# Substitutions in a nanobody against a NinX family protein

The target was a NinX family phage protein from Providencia, possibly a single domain of it, and the binder was a 124-residue nanobody. No experiments stand behind these structures or binding outcomes; all are predictions.

Target sequence: MITVKTSELTGIALDWAVAKAEMGEWVKKDEVNSYRPTSDWWLAVGLIEKYDISLSRDGYVFSASASPHTAAHMQTGRTRLEAICRAVVYAKLGDKVQVPKSTQES

Starting nanobody: QVQLQESGGGLVQAGGSLRLSCAASGRTFDIDYIGWFRQAPGKEREFVATVNSSTGTIVYADFVKGRFTLSRDNAKNMVYLQMNSLKPEDTAVYYCGAYLRLRRGGEVVFSSYWGQGTQVTVSS

The predicted pose of the binder on its target:
Amino acid sequence: MITVKTSELTGIALDWAVAKAEMGEWVKKDEVNSYRPTSDWWLAVGLIEKYDISLSRDGYVFSASASPHTAAHMQTGRTRLEAICRAVVYAKLGDKVQVPKSTQES
Amino acid sequence: QVQLQESGGGLVQAGGSLRLSCAASGRTFDIDYIGWFRQAPGKEREFVATVNSSTGTIVYADFVKGRFTLSRDNAKNMVYLQMNSLKPEDTAVYYCGAYLRLRRGGEVVFSSYWGQGTQVTVSS
């Protein structure tokens, strides 16, 4: 396990962090391996509804926040899905998250 | 198994309106979310509007800004997208999509289904 800032989570590490936020310690490894909210709009739609996500765009940067919708809670991403996922992780787990070291390998 | 068929696309001038229709058939009772996505050439497919079948809650993408309205006719298994104040930026293939969460033996299986898409072209 390593500590990563929520604002720096990407890819598989971000997918894992969302899974932890949604399912806690009960997520089986095989279910986590197929859970990809950073690339699956249907999973992201569920998150938007559940967390009342506010999403906006400024040029090539997307911004998202869960309630409360203040600047302090704002997360950004290169895609809408990345911004949404970071907003969920921030809301549930805060600005730092422990993720498995294996999620950092390419 | 869900089948989705879109209709209502076409060519329209900027500022105009179109109404897209999606007919759903098959295991429509099991649909968790249904709605509209779009994809312009060379761009990512993006979420437009969806409805939660259980709650009736509708979620719109940020760029919609009140211009589009999603509605349903449950008796006919139809989902509609009323698109007003159309802009050239709205030009895309519009897809109806459905998302199902099925339980089998205590496990959850996720499935998504897509229609073939309908072209919307907005001229300036």
């Amino acid at each position: 396990m390593i500590t990563v800032k929520t604002s720096e989570l990407t890819g598989i590490a971000l997918d894992w962090a969302v899974a932890k936020a949604e399912m806690g310690e009960w997520v089986k490894k095989d279910e986590v391996n197929s859970y990809r909210p950073t690339s699956d709009w249907w999973l992201a739609v569920g998150l938007i509804e559940k967390y009342d996500i506010s999403l906006s765009r400024d040029g090539y940067v997307f911004s998202a926040s869960a309630s409360p919708h203040t600047a302090a809670h704002m997360q950004t991403g290169r895609t809408r899905l990345e911004a949404i996922c970071r907003a969920v992780v921030y809301a549930k787990l805060g600005d730092k998250v422990q993720v498995p070291k294996s999620t950092q390998e390419s | 198994q869900v089948q989705l068929q879109e209709s209502g696309g076409g060519l329209v001038q900027a500022g105009g309106s179109l109404r897209l229709s999606c007919a759903a058939s098959g295991r429509t009772f099991d649909i968790d979310y249904i709605g509209w996505f779009r994809q312009a050439p060379g761009k990512e497919r993006e979420f437009v509007a969806t409805v939660n079948s259980s709650t009736g809650t509708i979620v719109y993408a940020d760029f919609v800004k009140g211009r589009f309205t999603l509605s349903r006719d449950n008796a006919k298994n139809m989902v509609y997208l009323q698109m007003n104040s159309l802009k050239p930026e709205d030009t895309a293939v519009y897809y109806c999509g459905a998302y199902l969460r099925l339980r089998r033996g205590g496990e959850v299986v996720f499935s998504s289904y897509w229609g073939q898409g309908t072209q919307v072209t907005v001229s300036s």

Numbering runs sequentially along each chain, without an antibody scheme. The starting design sat against a largely helical patch of the target. Binder residues Tyr33, Phe37, Phe47, Thr50, Tyr99 and Trp114 covered a hydrophobic surface formed by target Trp41, Trp42 and Val45. Binder Tyr33, Asn52 and Thr55 hydrogen-bonded to target Glu49, while binder Thr57 lay against that glutamate and Val59 against both it and target Ile48. Framework residues Glu46 and Asp62 formed salt bridges with target Arg80.

## Trial 1: D30S/E107R

For D30S/E107R, the model expected binding to rise. Neither position, in CDR1 and CDR3 respectively, touched the target steadily before or after, although binder Thr57 gained a hydrogen bond to target Glu49. Removing two negative charges may have suited a site containing that glutamate, but neither substitution was tested alone. The pair became the running best.

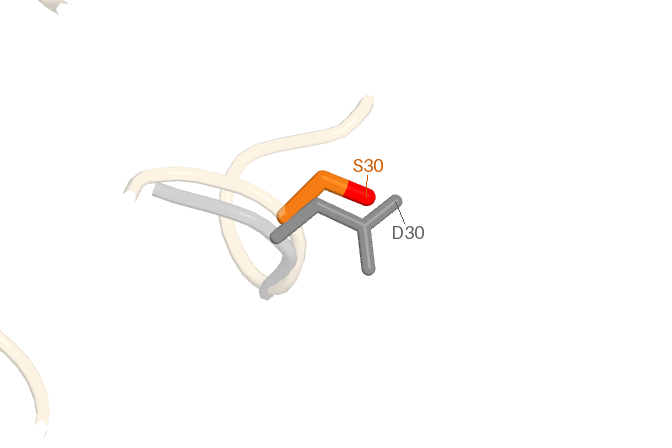
D30S, with no target residue near enough to draw; close-ups show old side chains in gray, new ones in orange and target residues in blue. Dashes in these pictures mark polar contacts in a single prediction; some don't hold up in repeat predictions, and the text doesn't count them.

## Trial 2: D32Y

The predicted affinity of the D32Y variant came out ahead of the running best. Neither residue at this CDR1 position made steady target contact. Neighboring Tyr33 gained packing against target Gly46, and binder Thr57 lost its hydrogen bond. The benefit was presumably indirect, through loop shape or charge. D32Y was carried forward.

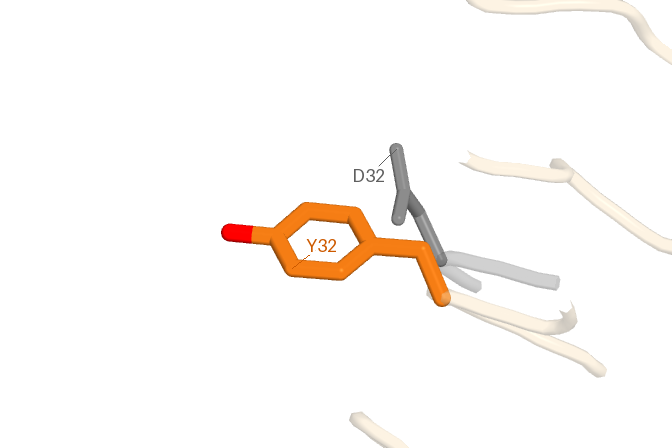
D32Y, with no target residue close enough to appear.

## Trial 3: Y99S/S112R

Following Y99S/S112R, the modelled complex showed essentially unchanged binding. Both CDR3 positions rested on target Trp42 before and after, and Arg112 added a salt bridge to target Asp40. Binder Thr57 regained its hydrogen bond, while Thr50 lost contact with Trp42. Gains and losses may have cancelled, and the pair was not kept.

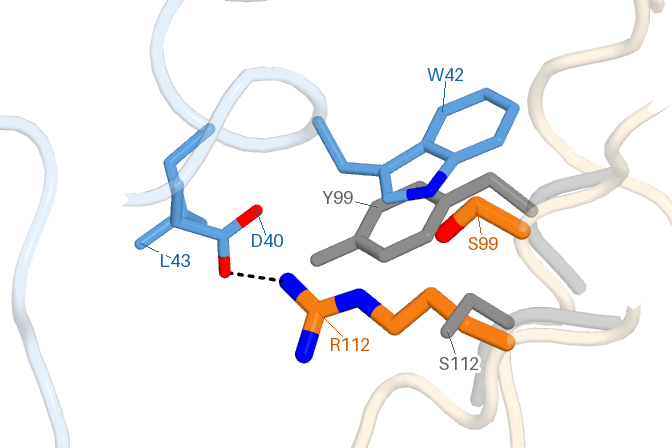
Y99S/S112R beside target Asp40, Trp42 and Leu43.

## Trial 4: N52E

For N52E, the model expected binding to fall sharply. Asn52, in CDR2, had lain against target Glu49 and hydrogen-bonded to it; the variant could not be placed reliably. Replacing a hydrogen-bond donor with a carboxylate facing another carboxylate was a plausible cause.

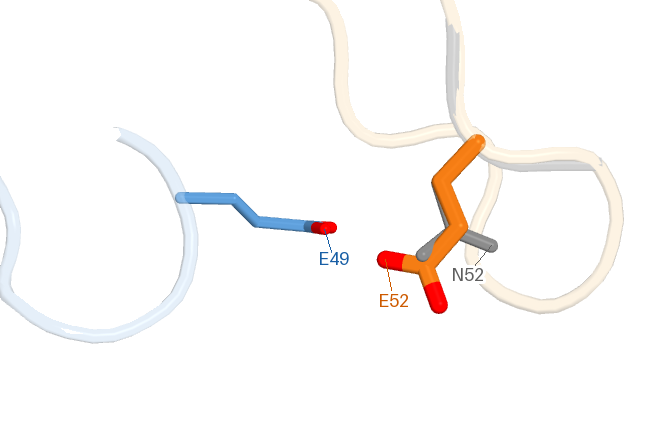
N52E near target Glu49, with the variant laid onto the earlier design's pose.

## Trial 5: T50D

The predicted affinity of the T50D variant came out far behind the running best. Thr50, in CDR2, had nestled against target Trp42 and Val45, and no dependable pose emerged with aspartate. Burying a charge against these nonpolar side chains probably cost too much in lost hydration.

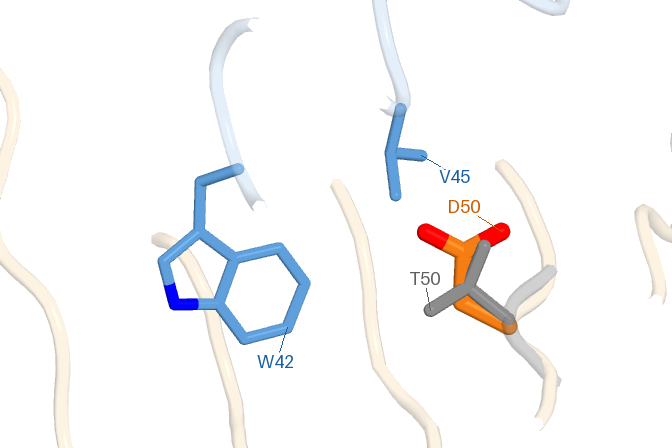
T50D near target Trp42 and Val45, with the variant superimposed on the earlier pose.

## Trial 6: N52Y

Following N52Y, the modelled complex showed severely impaired binding. The pose became uncertain, so nothing could be seen replacing the asparagine's bond to target Glu49. Tyrosine can donate a hydrogen bond too, but its hydroxyl lies beyond a bulky ring and may have overshot the partner.

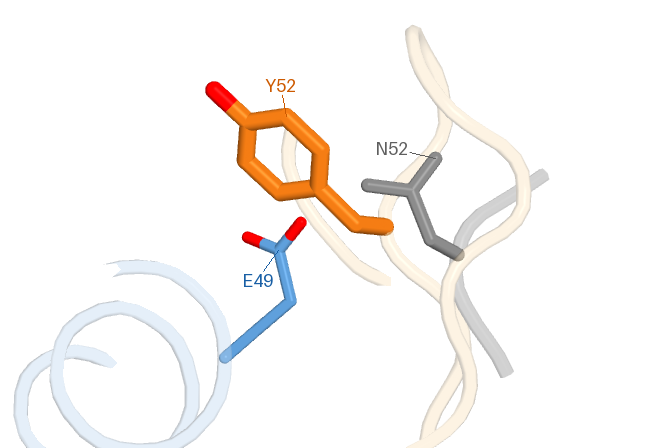
N52Y beside target Glu49.

## Trial 7: T55V/V59L

For T55V/V59L, the model expected binding to fall. Valine resembles threonine in shape but lacks its hydroxyl, and CDR2 position 55 lost its hydrogen bond to target Glu49. Leu59 kept the valine's contacts with target Ile48 and Glu49, while binder Thr57 stopped packing against Glu49. The missing bond was a likely cost, though the larger leucine could also have contributed.

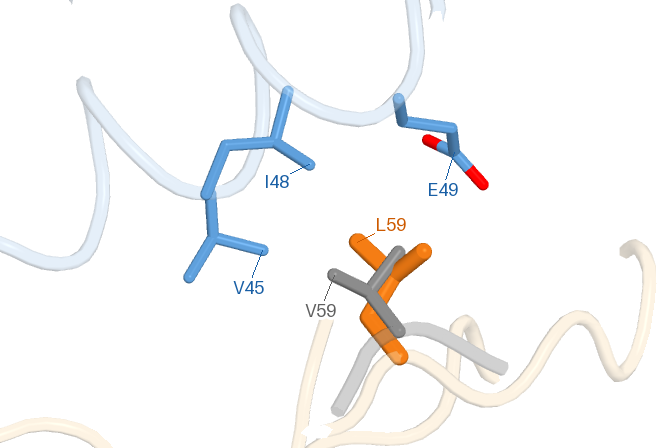
V59L with target Val45, Ile48 and Glu49.

## Trial 8: Y99R

The predicted affinity of the Y99R variant came out about even with the running best. Arginine lay against target Trp42 as tyrosine had. Binder Ser112 switched from packing against Trp42 to hydrogen-bonding with it, and Thr57 bonded to target Glu49. Position 99 apparently did not require an aromatic ring, but Tyr99 stayed.

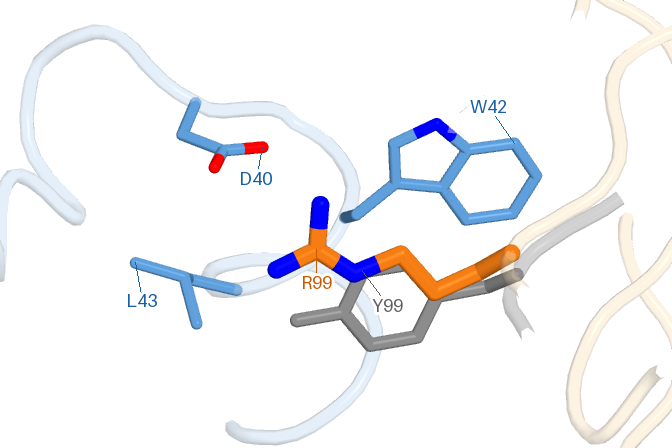
Y99R near target Asp40, Trp42 and Leu43.

## Trial 9: N52P

Following N52P, the modelled complex showed greatly impaired binding, with no trustworthy pose. Proline cannot donate the hydrogen bond that asparagine gave target Glu49, and its ring may also have distorted the CDR2 backbone.

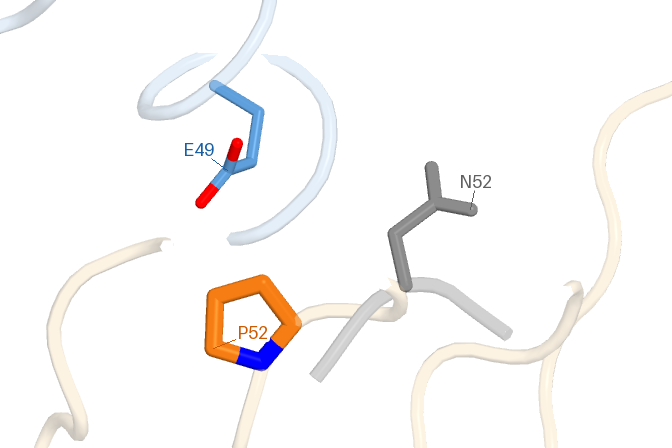
N52P next to target Glu49.

## Trial 10: G97D/Y99A

For G97D/Y99A, the model expected binding to drop steeply. In CDR3, Gly97 had grazed target Trp42 and Tyr99 had rested on it; the variant found no convincing placement. Since position 99 had accepted serine in trial 3, a charge crowded against the tryptophan at position 97 seemed the likelier cause, though it was not isolated.

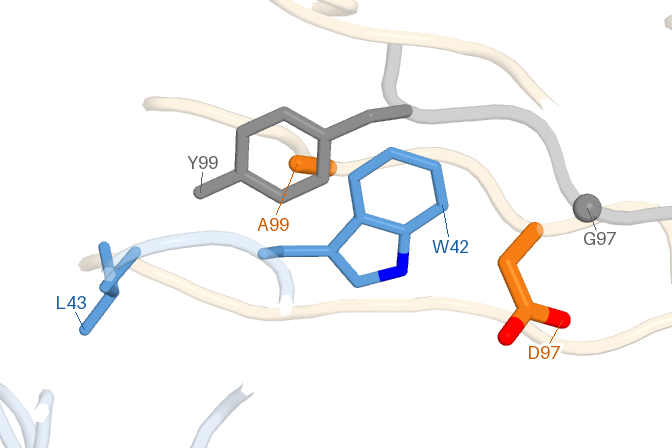
G97D/Y99A with target Trp42 and Leu43.

## Trial 11: S112Q

The predicted affinity of the S112Q variant came out behind the running best. Glutamine touched target Trp42 just as serine had, so the contacts did not explain the decline. Size alone was a poor explanation, since arginine had been tolerated here alongside Y99S.

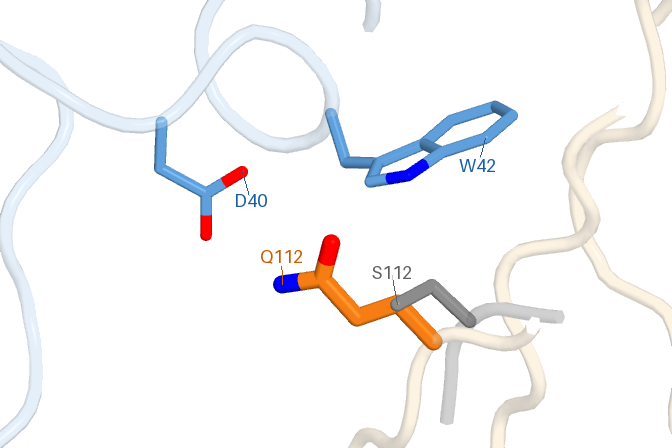
S112Q beside target Asp40 and Trp42.

## Trial 12: Y33F/V59R

Following Y33F/V59R, the modelled complex showed much weaker binding and no reliable pose. Tyr33, in CDR1, had covered target Trp42, Val45 and Gly46 while bonding to Glu49 through a hydroxyl that phenylalanine lacks. Arg59 put a long, charged side chain where valine had met target Ile48. Either change could have been responsible.

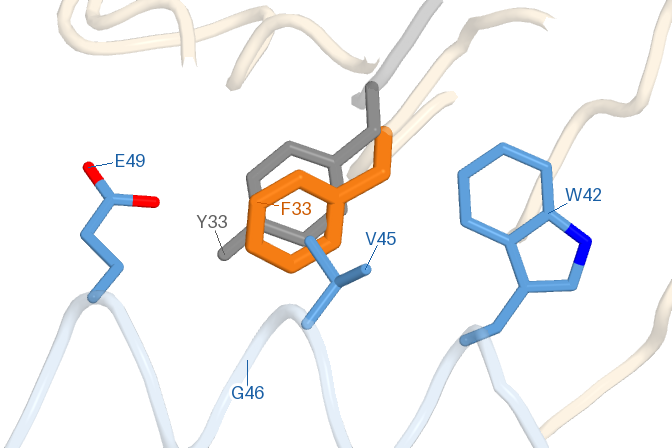
Y33F with target Trp42, Val45, Gly46 and Glu49.

## Trial 13: R107E/S111L

For R107E/S111L, the model expected binding to fall. Neither CDR3 position had steady target contact in either design, leaving no direct explanation. Restoring Glu107 undid part of trial 1, consistent with a charge effect, but Leu111 could equally have altered the loop.

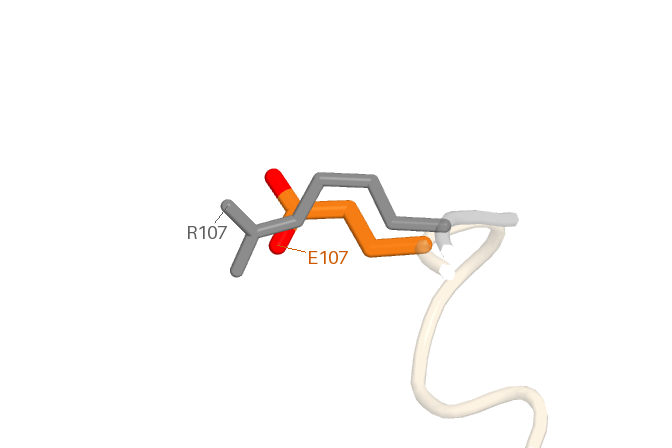
R107E, with no target residue within drawing range.

## Trial 14: Y33R

The predicted affinity of the Y33R variant came out ahead of the running best. Arginine kept the tyrosine's packing against target Trp42 and Val45, gave up the Gly46 contact, and replaced the hydrogen bond to Glu49 with a salt bridge. Binder Thr57 also bonded to Glu49 again. Arginine plausibly suited this boundary between nonpolar and acidic surface because it combines a hydrocarbon stem with a positive tip. Y33R joined the running best.

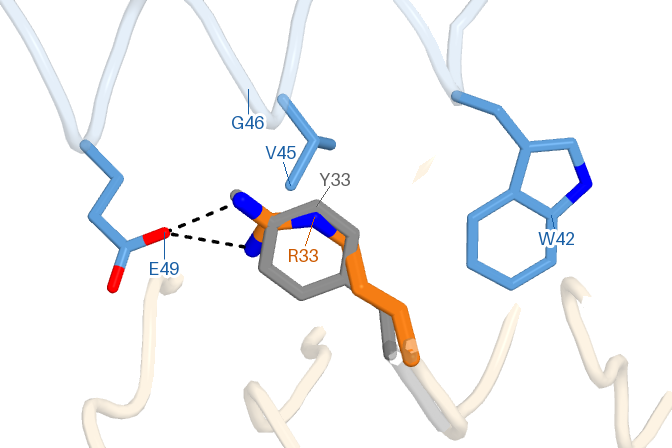
Y33R among target Trp42, Val45, Gly46 and Glu49.

## Trial 15: I34F/V59Y

Following I34F/V59Y, the modelled complex showed badly impaired binding. Ile34, in CDR1, had only brushed target Trp42, whereas Val59 had fitted against target Ile48 and Glu49. With two aromatic rings added, the pose was unresolved. Crowding within the nanobody or at the interface could have accounted for this.

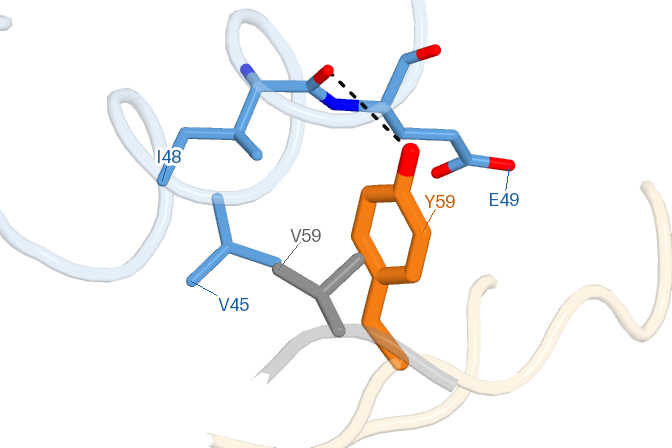
V59Y beside target Val45, Ile48 and Glu49.

## Trial 16: S112P

For S112P, the model expected binding to decline. Serine's packing against target Trp42 dwindled to a marginal touch with proline, whose rigid backbone may have shifted this part of CDR3.

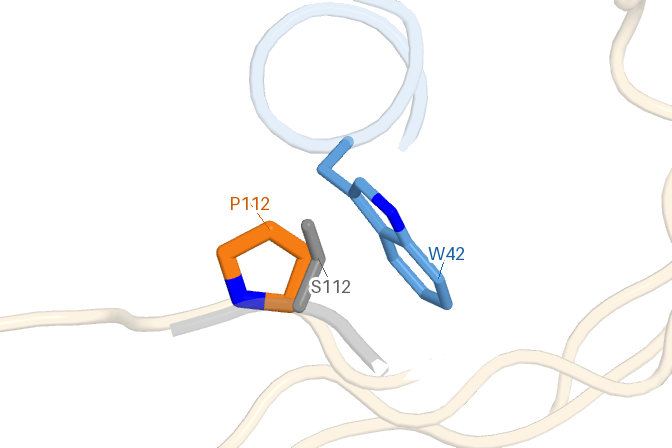
S112P next to target Trp42.

## Trial 17: V59Y

The predicted affinity of the V59Y variant came out far behind the running best, and the model could not settle on a pose. This substitution was therefore sufficient for a loss like that in trial 15. The space against target Ile48 and Glu49 appeared to suit a compact nonpolar side chain better than a large ring.

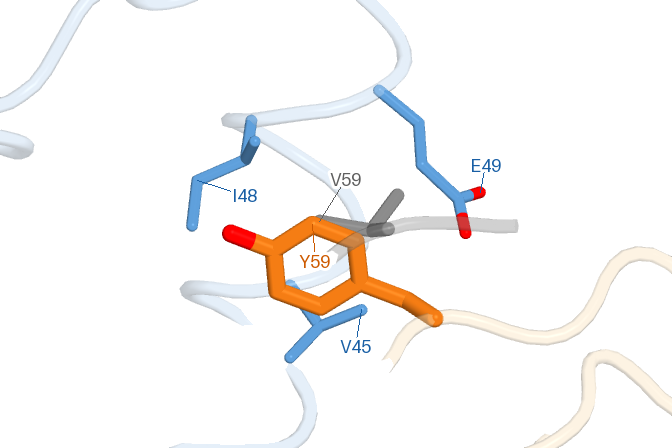
V59Y on its own, with target Val45, Ile48 and Glu49.

## Trial 18: N52I

Following N52I, the modelled complex showed impaired binding. Isoleucine touched target Glu49 but could not hydrogen-bond to it. Binder Arg33 lost its Glu49 salt bridge and Val45 contact, bonding instead to the backbone of target Trp42. Binder Val59 also lost contact with Glu49, while Ser112 gained a bond to Trp42. Asn52 thus seemed to help organize its neighbors around the glutamate.

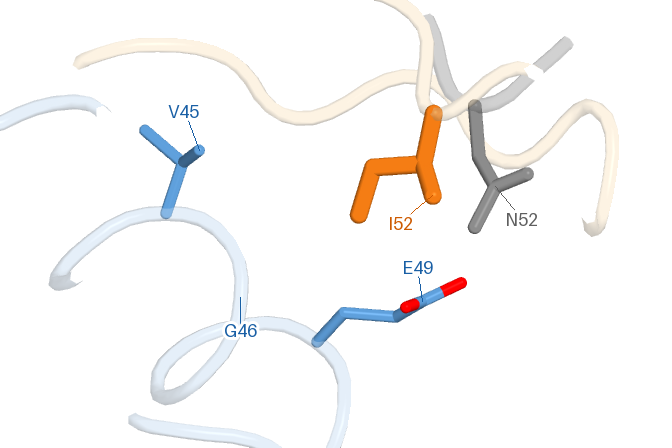
N52I near target Val45, Gly46 and Glu49.

## Trial 19: R33E/V59D

For R33E/V59D, the model expected binding to fall heavily. The nanobody adopted a different pose, in which Glu33 formed a salt bridge with target Lys28 and Asp59 just reached that lysine. Both positions had previously contacted target Glu49, so repulsion probably disfavored the original arrangement.

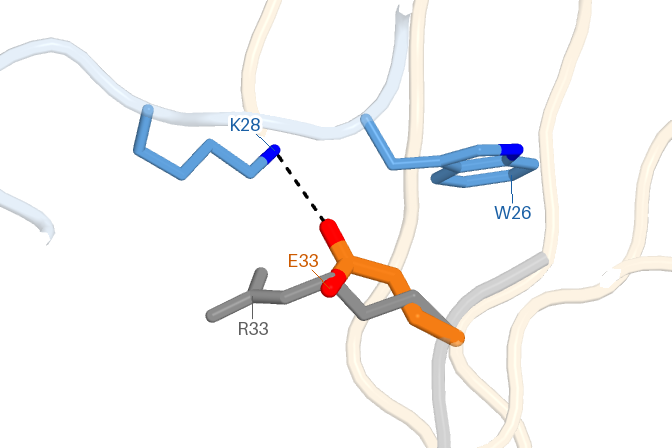
R33E near target Trp26 and Lys28, with the old binder laid onto the new pose.

## What this target wants from a binder

The overall best design came from trial 14 and carried D30S/D32Y/Y33R/E107R. Its predicted binding was far better than that of the starting design, with moderate confidence in the interface.

Final nanobody: QVQLQESGGGLVQAGGSLRLSCAASGRTFSIYRIGWFRQAPGKEREFVATVNSSTGTIVYADFVKGRFTLSRDNAKNMVYLQMNSLKPEDTAVYYCGAYLRLRRGGRVVFSSYWGQGTQVTVSS

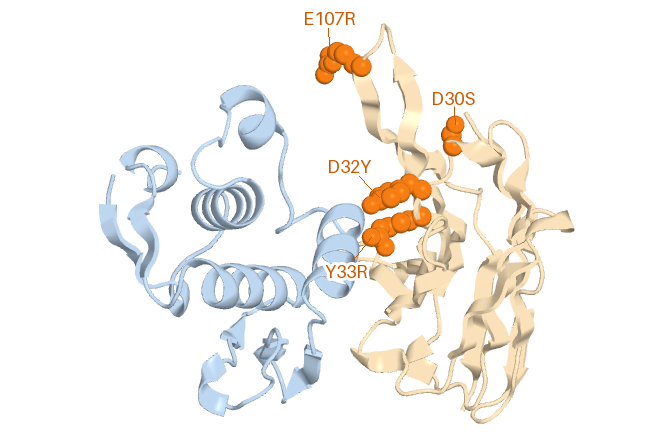
The whole final complex, with the target in pale blue, the binder in pale orange and side chains differing from the start as orange spheres.

The predictions favored surrounding target Glu49 with hydrogen-bond donors and a positive charge: binder Arg33, Asn52, Thr55 and Thr57. Asparagine outperformed every replacement tried at position 52, and position 59 did best with a compact valine against target Ile48.

Target Trp41, Trp42 and Val45 were covered by binder Phe37, Phe47, Thr50, Trp114 and the stem of Arg33. Beside Trp42, position 99 accepted arginine as well as tyrosine, and nothing tried improved on Ser112. The framework aromatics were never varied, nor were binder Glu46 and Asp62, which paired with target Arg80, so their importance rested on contacts alone.

The predictions argued against acidic side chains facing Glu49 or the hydrophobic patch, large rings at positions 52 and 59, and proline at 52 or 112. They also favored variants with fewer acidic residues in the loops outside the contact surface, although the reason remained uncertain.